# A Two-Helix Minibinder on a Bacterial Zinc-Binding Protein

The target is a bacterial zinc-binding protein, and the sequence shown may be only one domain of it.

Target sequence: MNAPQKTDKSFPLVYSCSGCSSAAQTANKVAIVLDREHVAEMSCIAGVGGDVPKLVKVAKSGRPIIGIDGCALACVKNVLRRHGVEPAVWHELSQYEVEKIYGQDYDPENVAKVTAIVKESLSVLDC

The binder is a 63-residue minibinder that presents two helices to the target.

Starting binder sequence: NHHHHEKKKKIAKIVKKILIKMGARIVKKAIKKGASKKEIKKLIKKLKKMIRKTIIRILKILN

Folding the sequences together gives this model.
Amino acid sequence: MNAPQKTDKSFPLVYSCSGCSSAAQTANKVAIVLDREHVAEMSCIAGVGGDVPKLVKVAKSGRPIIGIDGCALACVKNVLRRHGVEPAVWHELSQYEVEKIYGQDYDPENVAKVTAIVKESLSVLDC
Amino acid sequence: NHHHHEKKKKIAKIVKKILIKMGARIVKKAIKKGASKKEIKKLIKKLKKMIRKTIIRILKILN
């Protein structure tokens, strides 16, 4: 019996920043939630930043990309742009009153709020 | 209070700008693919309606 494939190529991709601050951890958790709910397929931003050929090819596949950055440094956006890739939608969590606090994990209320905002923003892609 | 409602309106305005940028990119793509003026008008009308509905839903979520 063949194992089920995780997803086909119909889902958007999601990338989150990978820092340790509460804002970065919120971005990462939101991306995981979107993947677990089968709204998007989470892919590895570190692999794209490290120029890993398979992961760069996924980022350049033409699939719509959701980018989630914890702050204005915009690491996800900048990593994708190094490879000529523009997110279909990009969210900077500092604009949603998600504080950047080092040494602190995400707040579940922020994760829920940001997840809802991101999911609603995807409706425009259906056009 | 007023400060809380003002902050929720600010987030909604930020999201609206994001949605408008997404819509503009969709329209630009359709132009590049050779869509007629009539098709572009229909697309813009559909995008405006979708954005308005989305902002209403986001305001309810933030409330």

The site on the target combines several surfaces. Helical residues Gln95 and Tyr96 lie near one end, and a longer helical stretch runs from Lys113 through Ile117, Glu120 and Val124. Strand residues Val89 to Glu92, the loop Glu86 to Ala88, and Cys127 at the chain end complete it. The surface is therefore mixed: greasy patches around Ile117 and Val124, acidic points at Glu86, Glu97 and Glu120, and exposed backbone near Pro87.

Both the complexes and the judgements of binding come from computer prediction at the interface, not from measurement. Each candidate is compared with the working design, which at first is the starting binder.

## 1. Candidate R25K, K46R, L47I

These mutations fall on both helices. In the working design, binder Arg25 on helix 1 hydrogen-bonds to the backbone of target Pro87, while Lys46 and Leu47 on helix 2 rest against Cys127. Once the R25K, K46R, L47I variant is considered, binding is expected to decrease greatly relative to the working design, which stays unchanged. The predicted complex is too uncertain for its new contacts to be read. All three swaps preserve charge or greasiness, so simple chemistry does not explain the size of the loss.

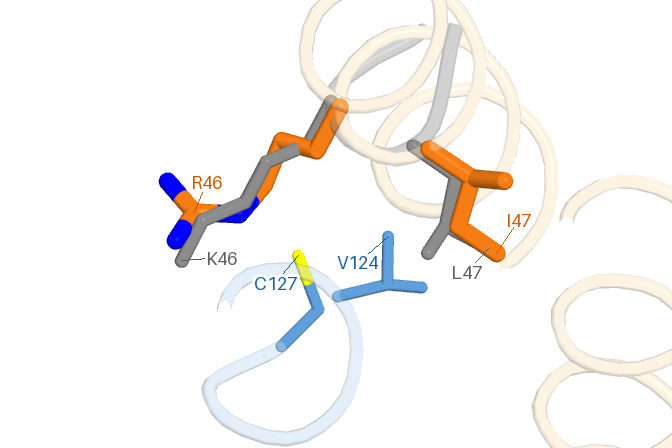
Close-up of K46R and L47I laid onto the earlier design's pose, with the old side chains gray, the new ones orange, and target residues Val124 and Cys127 blue. Dashes in these pictures mark polar contacts in a single prediction; the text goes by what most predictions agree on, which may be fewer bonds.

## 2. Candidate I11V, V15F, R57K

Ile11 and Val15 on helix 1 both touch target Tyr96. Arg57 on helix 2 lies against Glu120 and forms a salt bridge with it. For I11V, V15F, R57K, the model expects binding to fall sharply, and none of the three is carried forward. No dependable arrangement emerges from the prediction. V15F adds considerable bulk beside Tyr96, which may crowd the helix, but the mutations arrive together and their effects cannot be separated.

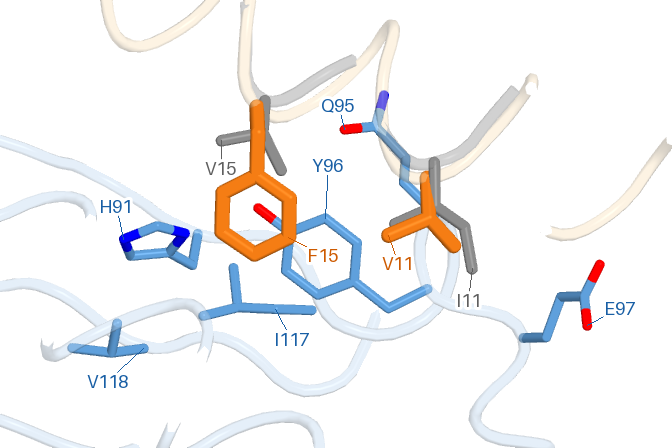
Close-up of I11V and V15F laid onto the earlier design's pose, near target residues Gln95, Tyr96, Glu97 and Ile117.

## 3. Candidate K9L, K46R, M50V

Lys9 on helix 1 has no lasting contact with the target. On helix 2, Lys46 touches Cys127, and Met50 spans Ser123, Val124 and Cys127. Should K9L, K46R, M50V be adopted, the target is predicted to be held much more weakly, so the working design stands. The modelled pose is again unreliable. Valine is shorter than methionine and may cover less of the surface around Val124, though this is only one of three changes.

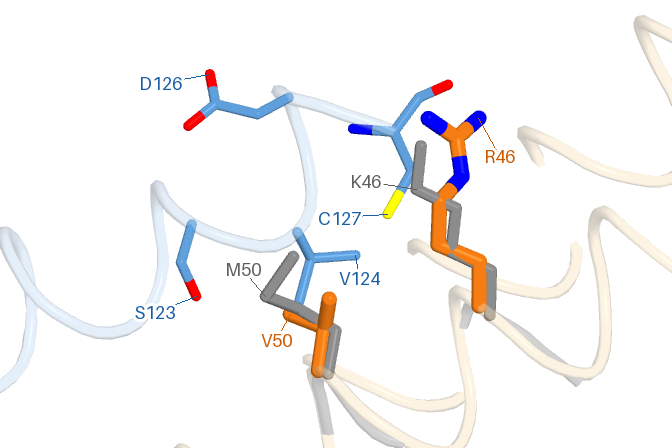
Close-up of M50V and K46R laid onto the earlier design's pose, near target residues Ser123, Val124 and Cys127.

## 4. Candidate I14K, R25A, L47D

Ile14 on helix 1 rests on target Gln95, Arg25 bonds to the backbone of Pro87, and Leu47 on helix 2 covers Cys127. I14K, R25A, L47D is predicted to render the binder far less potent at binding the target than the working design, which is retained. Here the contacts can be read. Lys14 still meets Gln95, Ala25 touches nothing steadily, and Asp47 only grazes Cys127, while Val15 gains Ile117. Alanine has no polar group with which to replace arginine's hydrogen bond, a likely part of the loss.

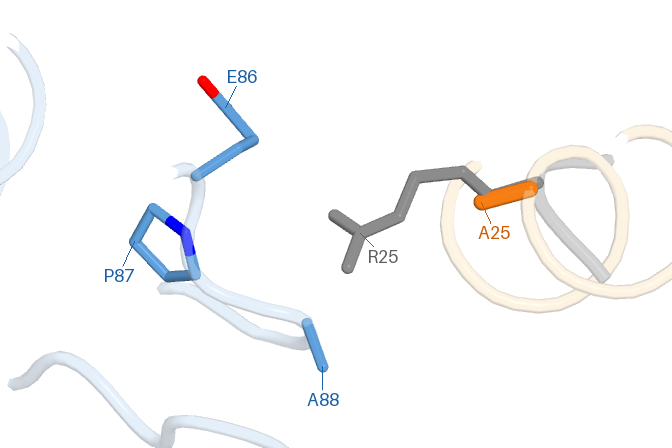
Close-up of R25A beside target residues Glu86, Pro87 and Ala88.

## 5. Candidate I58K

This single mutation sits on helix 2, where Ile58 lies against target Glu120. I58K probably impairs binding severely, according to the model, and the working design keeps its isoleucine. The complex is not predicted with enough confidence to place Lys58. Lysine's charge might seem to suit Glu120, so the result suggests that the greasy character of isoleucine matters more here.

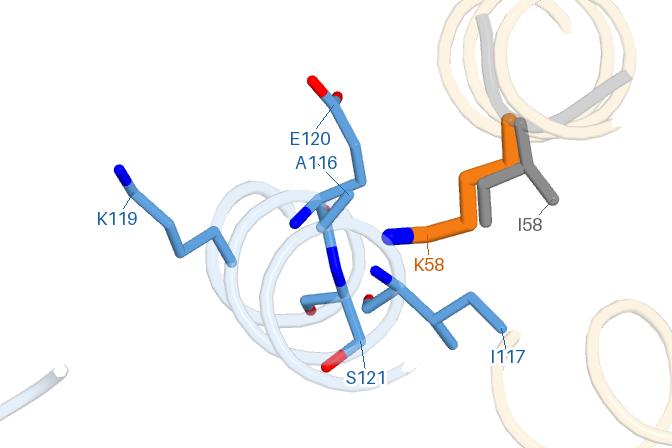
Close-up of I58K laid onto the earlier design's pose, near target residues Ala116, Ile117, Glu120 and Ser121.

## 6. Candidate L43E

Leu43, near the start of helix 2, makes only a fleeting contact with target Cys127. Once the L43E variant is considered, binding is expected to decrease greatly relative to the working design, and the mutation is dropped. Its new surroundings cannot be read from the uncertain model. Replacing a greasy side chain with a negatively charged one is a plausible cause, even at this marginal position.

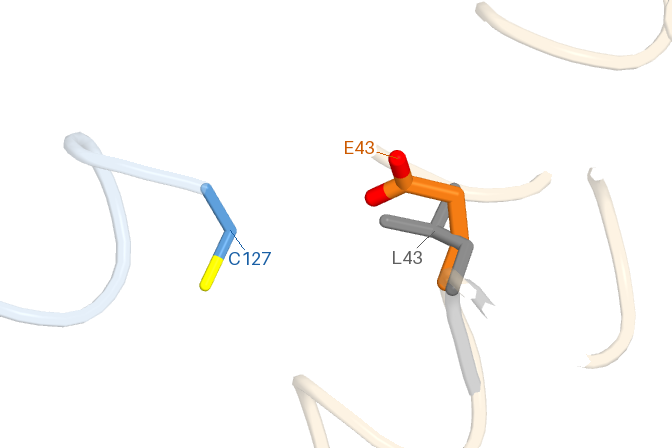
Close-up of L43E laid onto the earlier design's pose, near target residue Cys127.

## 7. Candidate H5E, I18P, M50T

His5 has no steady contact with the target. Ile18, midway along helix 1, brushes Val89, Trp90, His91 and Tyr96, and Met50 touches Ser123, Val124 and Cys127. For H5E, I18P, M50T, the model expects binding to fall sharply, and the working design is kept. Thr50 retains all three of methionine's neighbors, and Ile58 gains Ile117. Pro18 touches nothing steadily, Arg25 loses its bond to the Pro87 backbone, and Ile61 leaves Glu120. Proline tends to disrupt helices, which may explain the disturbance on helix 1, though the mutations are not tested apart.

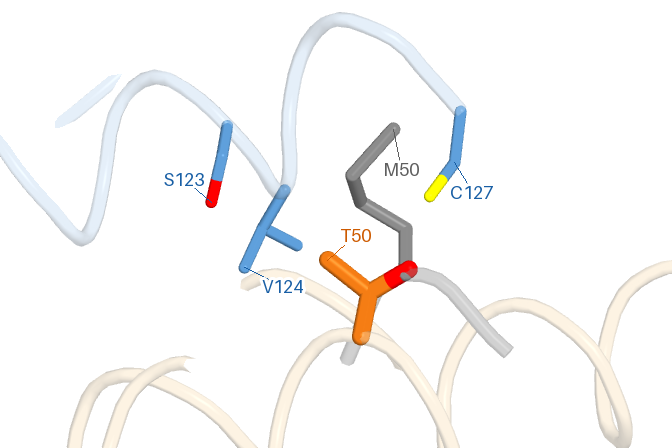
Close-up of M50T beside target residues Ser123, Val124 and Cys127.

## 8. Candidate L19K

Leu19 on helix 1 nestles against target Ser121 and Val124. Should L19K be adopted, the target is predicted to be held much more weakly, so Leu19 remains. The model offers no trustworthy placement for the lysine. A charged side chain is poorly suited to replace leucine beside the greasy Val124, and because this mutation stands alone, the predicted loss belongs to it.

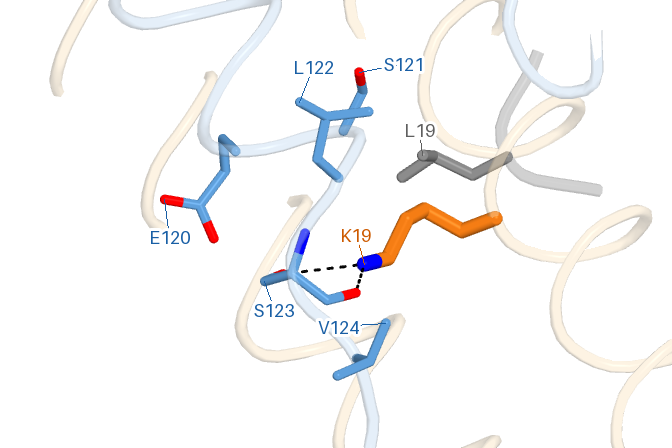
Close-up of L19K near target residues Glu120, Ser121, Ser123 and Val124.

## 9. Candidate I14T, R25D, M50F

Ile14 touches target Gln95, Arg25 bonds to the backbone of Pro87, and Met50 covers Ser123, Val124 and Cys127. I14T, R25D, M50F is predicted to render the binder far less potent at binding the target than the working design, which does not change. No contact in the resulting model can be trusted. R25D places a negative charge near target Glu86, where repulsion is likely, but the other two changes may contribute as well.

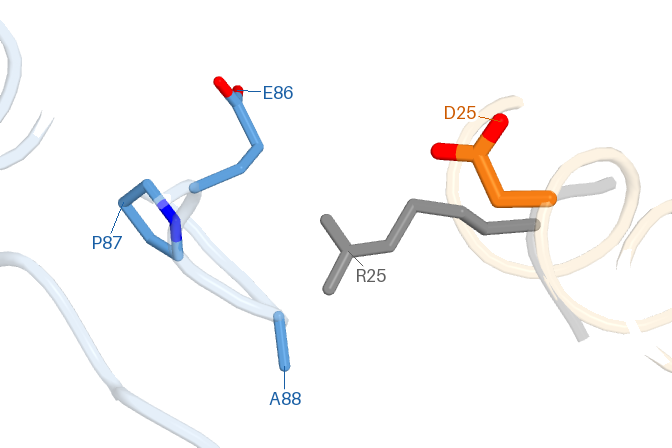
Close-up of R25D laid onto the earlier design's pose, near target residues Glu86, Pro87 and Ala88.

## 10. Candidate I11V, L47G, R57E

Ile11 meets target Tyr96, Leu47 meets Cys127, and Arg57 pairs with Glu120 through a salt bridge. I11V, L47G, R57E probably impairs binding severely, by the model's estimate, and the working design is retained. The predicted pose is too unsettled to show what replaces these contacts. R57E sets two negative charges against each other, a reasonable suspect within an unseparated group.

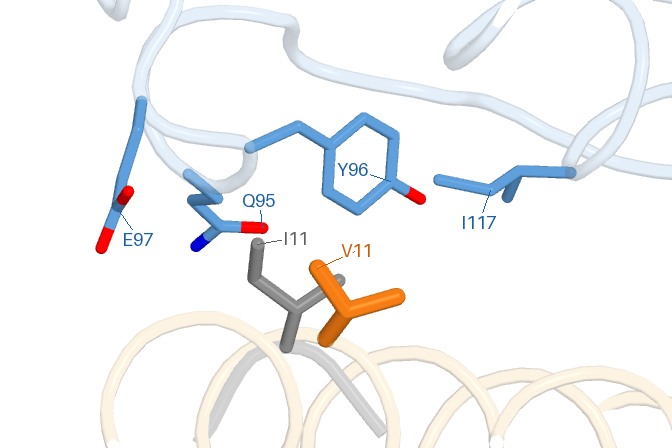
Close-up of I11V laid onto the earlier design's pose, near target residues Gln95, Tyr96, Glu97 and Ile117.

## 11. Candidate K7H, I18F, I58K

Lys7, early in helix 1, lies against target Glu97. Ile18 brushes the strand residues Val89 to His91 and Tyr96, and Ile58 rests on Glu120. Once the K7H, I18F, I58K variant is considered, binding is expected to decrease greatly relative to the working design, which carries on unaltered. The model gives no reliable new contacts. I58K is also predicted to be strongly harmful alone, so it may account for much of this loss; the roles of K7H and I18F remain open.

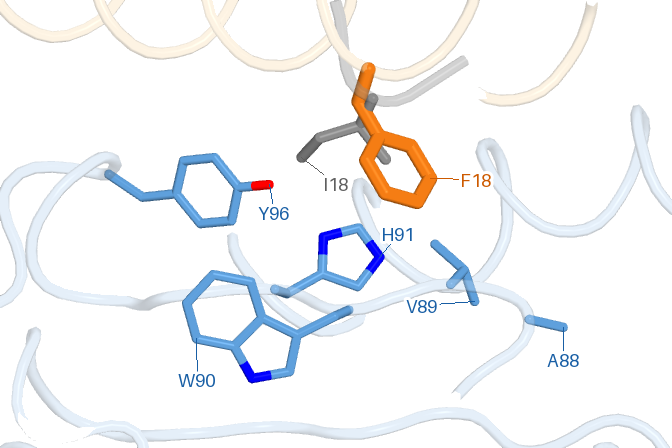
Close-up of I18F laid onto the earlier design's pose, near target residues Val89, Trp90, His91 and Tyr96.

## 12. Candidate M22W, R25K, I58Q

Met22 on helix 1 touches target Val89, Val124 and Leu125. Arg25 bonds to the Pro87 backbone, and Ile58 covers Glu120. For M22W, R25K, I58Q, the model expects binding to fall sharply, and none of these mutations is kept. The arrangement of the complex is left in doubt. Tryptophan is much bulkier than methionine and may not fit the space available, but no variant isolates it.

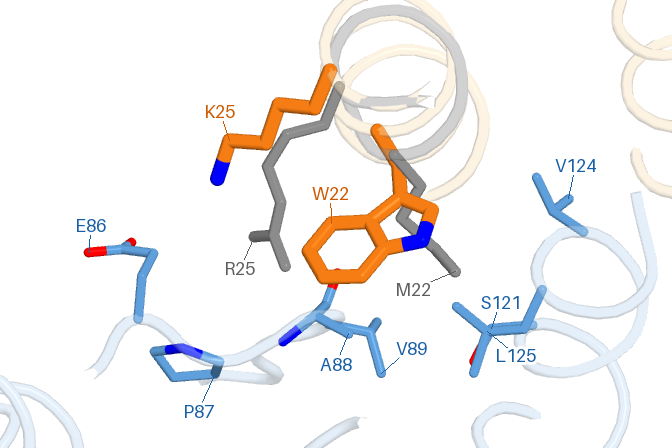
Close-up of M22W and R25K laid onto the earlier design's pose, near target residues Pro87, Val89, Val124 and Leu125.

## 13. Candidate I18L

Ile18 returns, this time alone, with its light contacts to target Val89, Trp90, His91 and Tyr96. Should I18L be adopted, the target is predicted to be held much more weakly, and the isoleucine stays. The model does not settle on a pose. Leucine and isoleucine are alike in size and greasiness, so the contacts do not explain so large an effect.

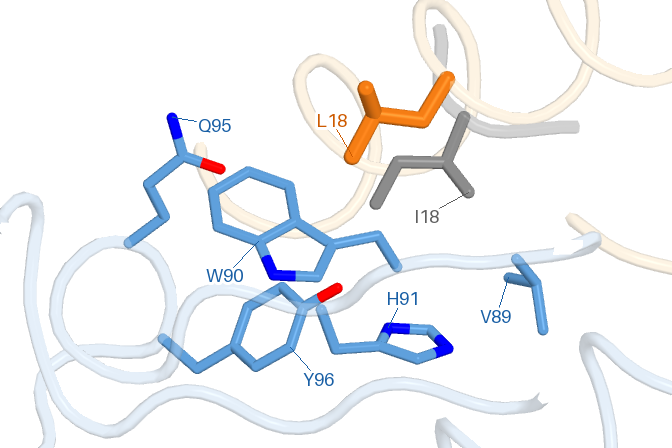
Close-up of I18L laid onto the earlier design's pose, near target residues Val89, Trp90, His91 and Tyr96.

## 14. Candidate I18N

The same position now receives a polar side chain in place of Ile18, which only brushes Val89, Trp90, His91 and Tyr96. I18N is predicted to render the binder more potent at binding the target than the working design, and Asn18 is carried forward. It hydrogen-bonds to the backbone of target Trp90. Val15 also gains Ile117, Met22 gains Ala88 and Arg25 gains Glu86, while Ile26 loses Val124 and Leu62 loses Lys113. Asparagine can satisfy exposed polar backbone, which no purely greasy side chain can do, and this probably underlies the gain.

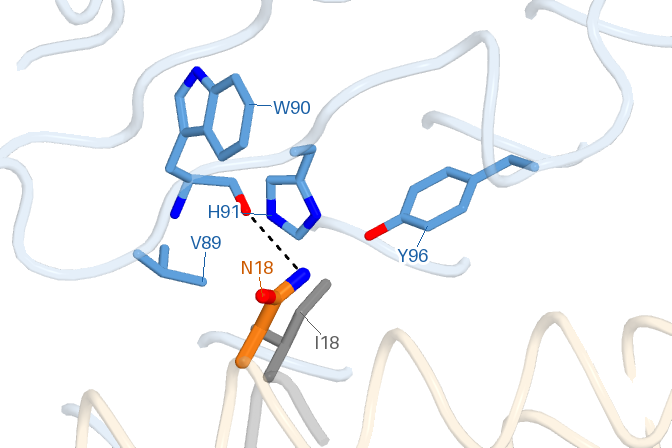
Close-up of I18N beside target residues Val89, Trp90, His91 and Tyr96.

## 15. Candidate I11L

In the new working design, Ile11 touches target Tyr96 and Glu97. I11L probably makes little difference to binding, the model suggests, and the mutation is not carried forward. Leu11 keeps Tyr96 and reaches Lys113 and Ile117, but no longer meets Glu97. Elsewhere, Asn18 exchanges the Trp90 backbone for Gln95, Leu19 loses Val124, Met22 shifts from Ala88 to His91, and Arg25 comes near the like-charged Lys77. Gains and losses appear to offset one another.

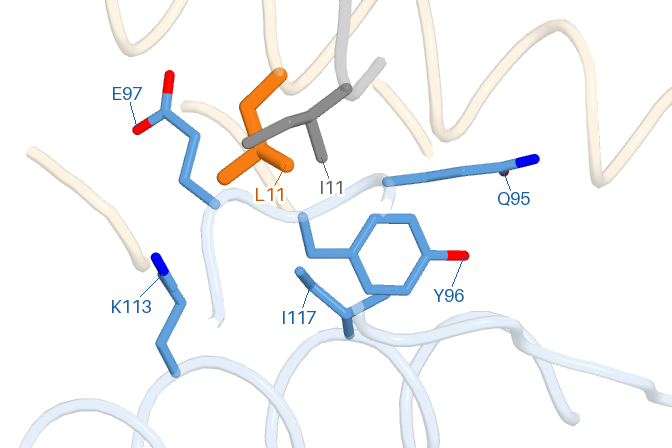
Close-up of I11L beside target residues Tyr96, Glu97, Lys113 and Ile117.

## 16. Candidate I26V, M50Q, R57E

Ile26 on helix 1 lightly touches target Val124 and Leu125. Met50 covers Ser123, Val124 and Cys127, and Arg57 holds Glu120 by a salt bridge. Once the I26V, M50Q, R57E variant is considered, binding is expected to decrease relative to the working design, which is kept. Gln50 retains its neighbors and adds a hydrogen bond to Ser123, and Val26 still grazes Val124. Glu57 stays against Glu120 without the salt bridge, and Met22 loses Ala88. The like charges at Glu57 and Glu120 offer the likeliest reason, though the mutations are combined.

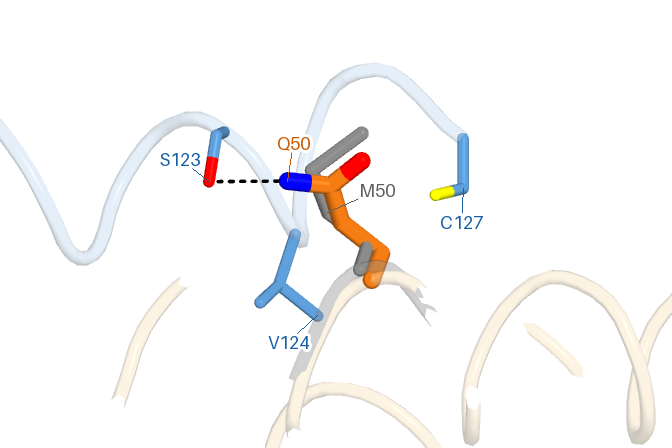
Close-up of M50Q beside target residues Ser123, Val124 and Cys127.

## 17. Candidate I51V, I58V, L62Y

All three mutations lie on helix 2. Ile51 touches target Val124, Ile58 covers Ile117 and Glu120, and Leu62 skims Ile117. For I51V, I58V, L62Y, the model expects binding to fall sharply, and the working design is unchanged. Tyr62 gains firmer contact with Lys113 and Ile117, but Val51 touches nothing steadily and Val58 only grazes Ile117. Asn18 also trades the Trp90 backbone for Gln95, and Leu19 loses Val124. The smaller valines probably cover less of the target, at a cost that Tyr62 does not repay.

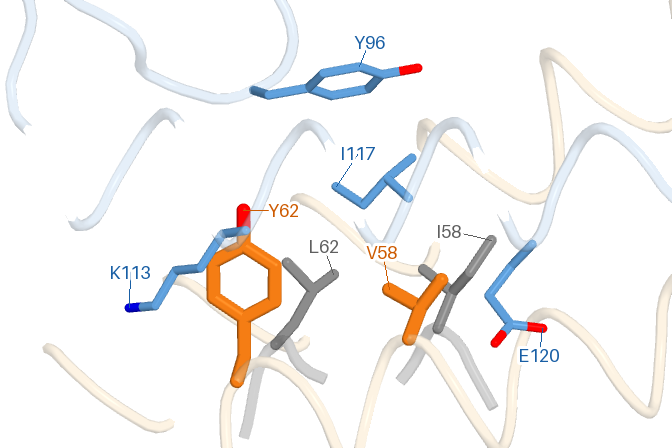
Close-up of L62Y and I58V beside target residues Lys113, Ile117 and Glu120.

## 18. Candidate I14A, M22A, T54I

Ile14 rests on target Gln95 and Tyr96. Met22 touches Ala88, Val89, Val124 and Leu125, and Thr54 on helix 2 meets Glu120. Should I14A, M22A, T54I be adopted, the target is predicted to be held more tightly, and all three mutations enter the working design. Ala14 keeps both neighbors, while Ala22 makes only light contact. Ile54 spreads over Glu120, Ser121, Ser123 and Val124. Lys10 gains a salt bridge with Glu97, Leu43 gains Cys127 and Leu62 gains Lys113, whereas Met50 and Ile51 lose Val124. The larger greasy surface at Ile54 may help, but the three effects cannot be divided.

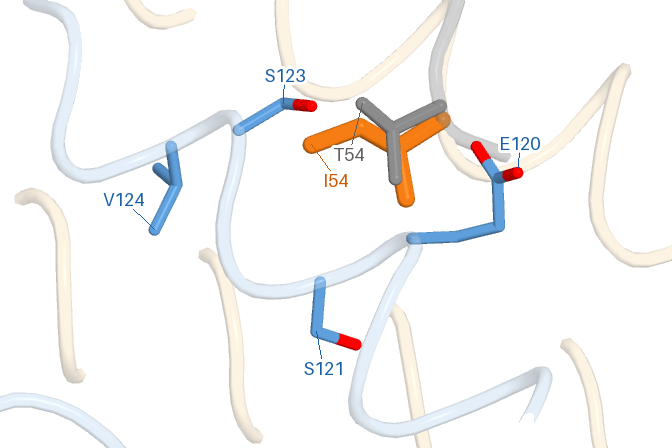
Close-up of T54I beside target residues Glu120, Ser121, Ser123 and Val124.

## The best design

The overall best is this last working design, which carries I14A, I18N, M22A and T54I. Its binding is predicted to be far stronger than that of the starting binder.

Final binder sequence: NHHHHEKKKKIAKAVKKNLIKAGARIVKKAIKKGASKKEIKKLIKKLKKMIRKIIIRILKILN

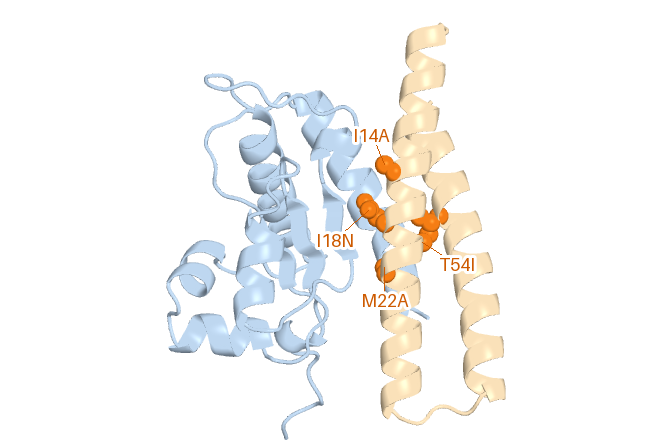
The whole final complex, with the target pale blue, the binder pale orange, and the side chains that differ from the start shown as orange spheres.

## What this target wants from a binder

The predictions favor a binder whose helix 1 mixes polar and greasy contacts. Position 18 is the clearest lesson: asparagine, which bonds to the Trp90 backbone, is favored over isoleucine, while leucine alone is strongly disfavored. Position 19 wants a greasy side chain against Val124, not lysine. At position 11, isoleucine and leucine look interchangeable. Small alanines at 14 and 22 are compatible with the best design, but their separate contributions are unknown.

Arginine at 25 is worth keeping for its reach to Glu86 and the Pro87 backbone. Lysine, alanine and aspartate there all appear in losing candidates, though always in company. Lysines at 7 and 10 suit the acidic Glu97.

On helix 2, position 58 favors isoleucine, and lysine is clearly disfavored even beside Glu120. Position 54 seems to welcome isoleucine, and position 43 should stay greasy, not acidic. Arginine at 57 matches Glu120; glutamate invites repulsion, and even lysine appears only in a losing group. Methionine at 50 and leucine at 47 remain the safer choices around Cys127, since every tested replacement sits in a losing combination, but none is tested alone.

In general, the predictions advise against placing acidic groups near Glu86 or Glu120, burying charge against Val124, or assuming that a conservative swap is harmless.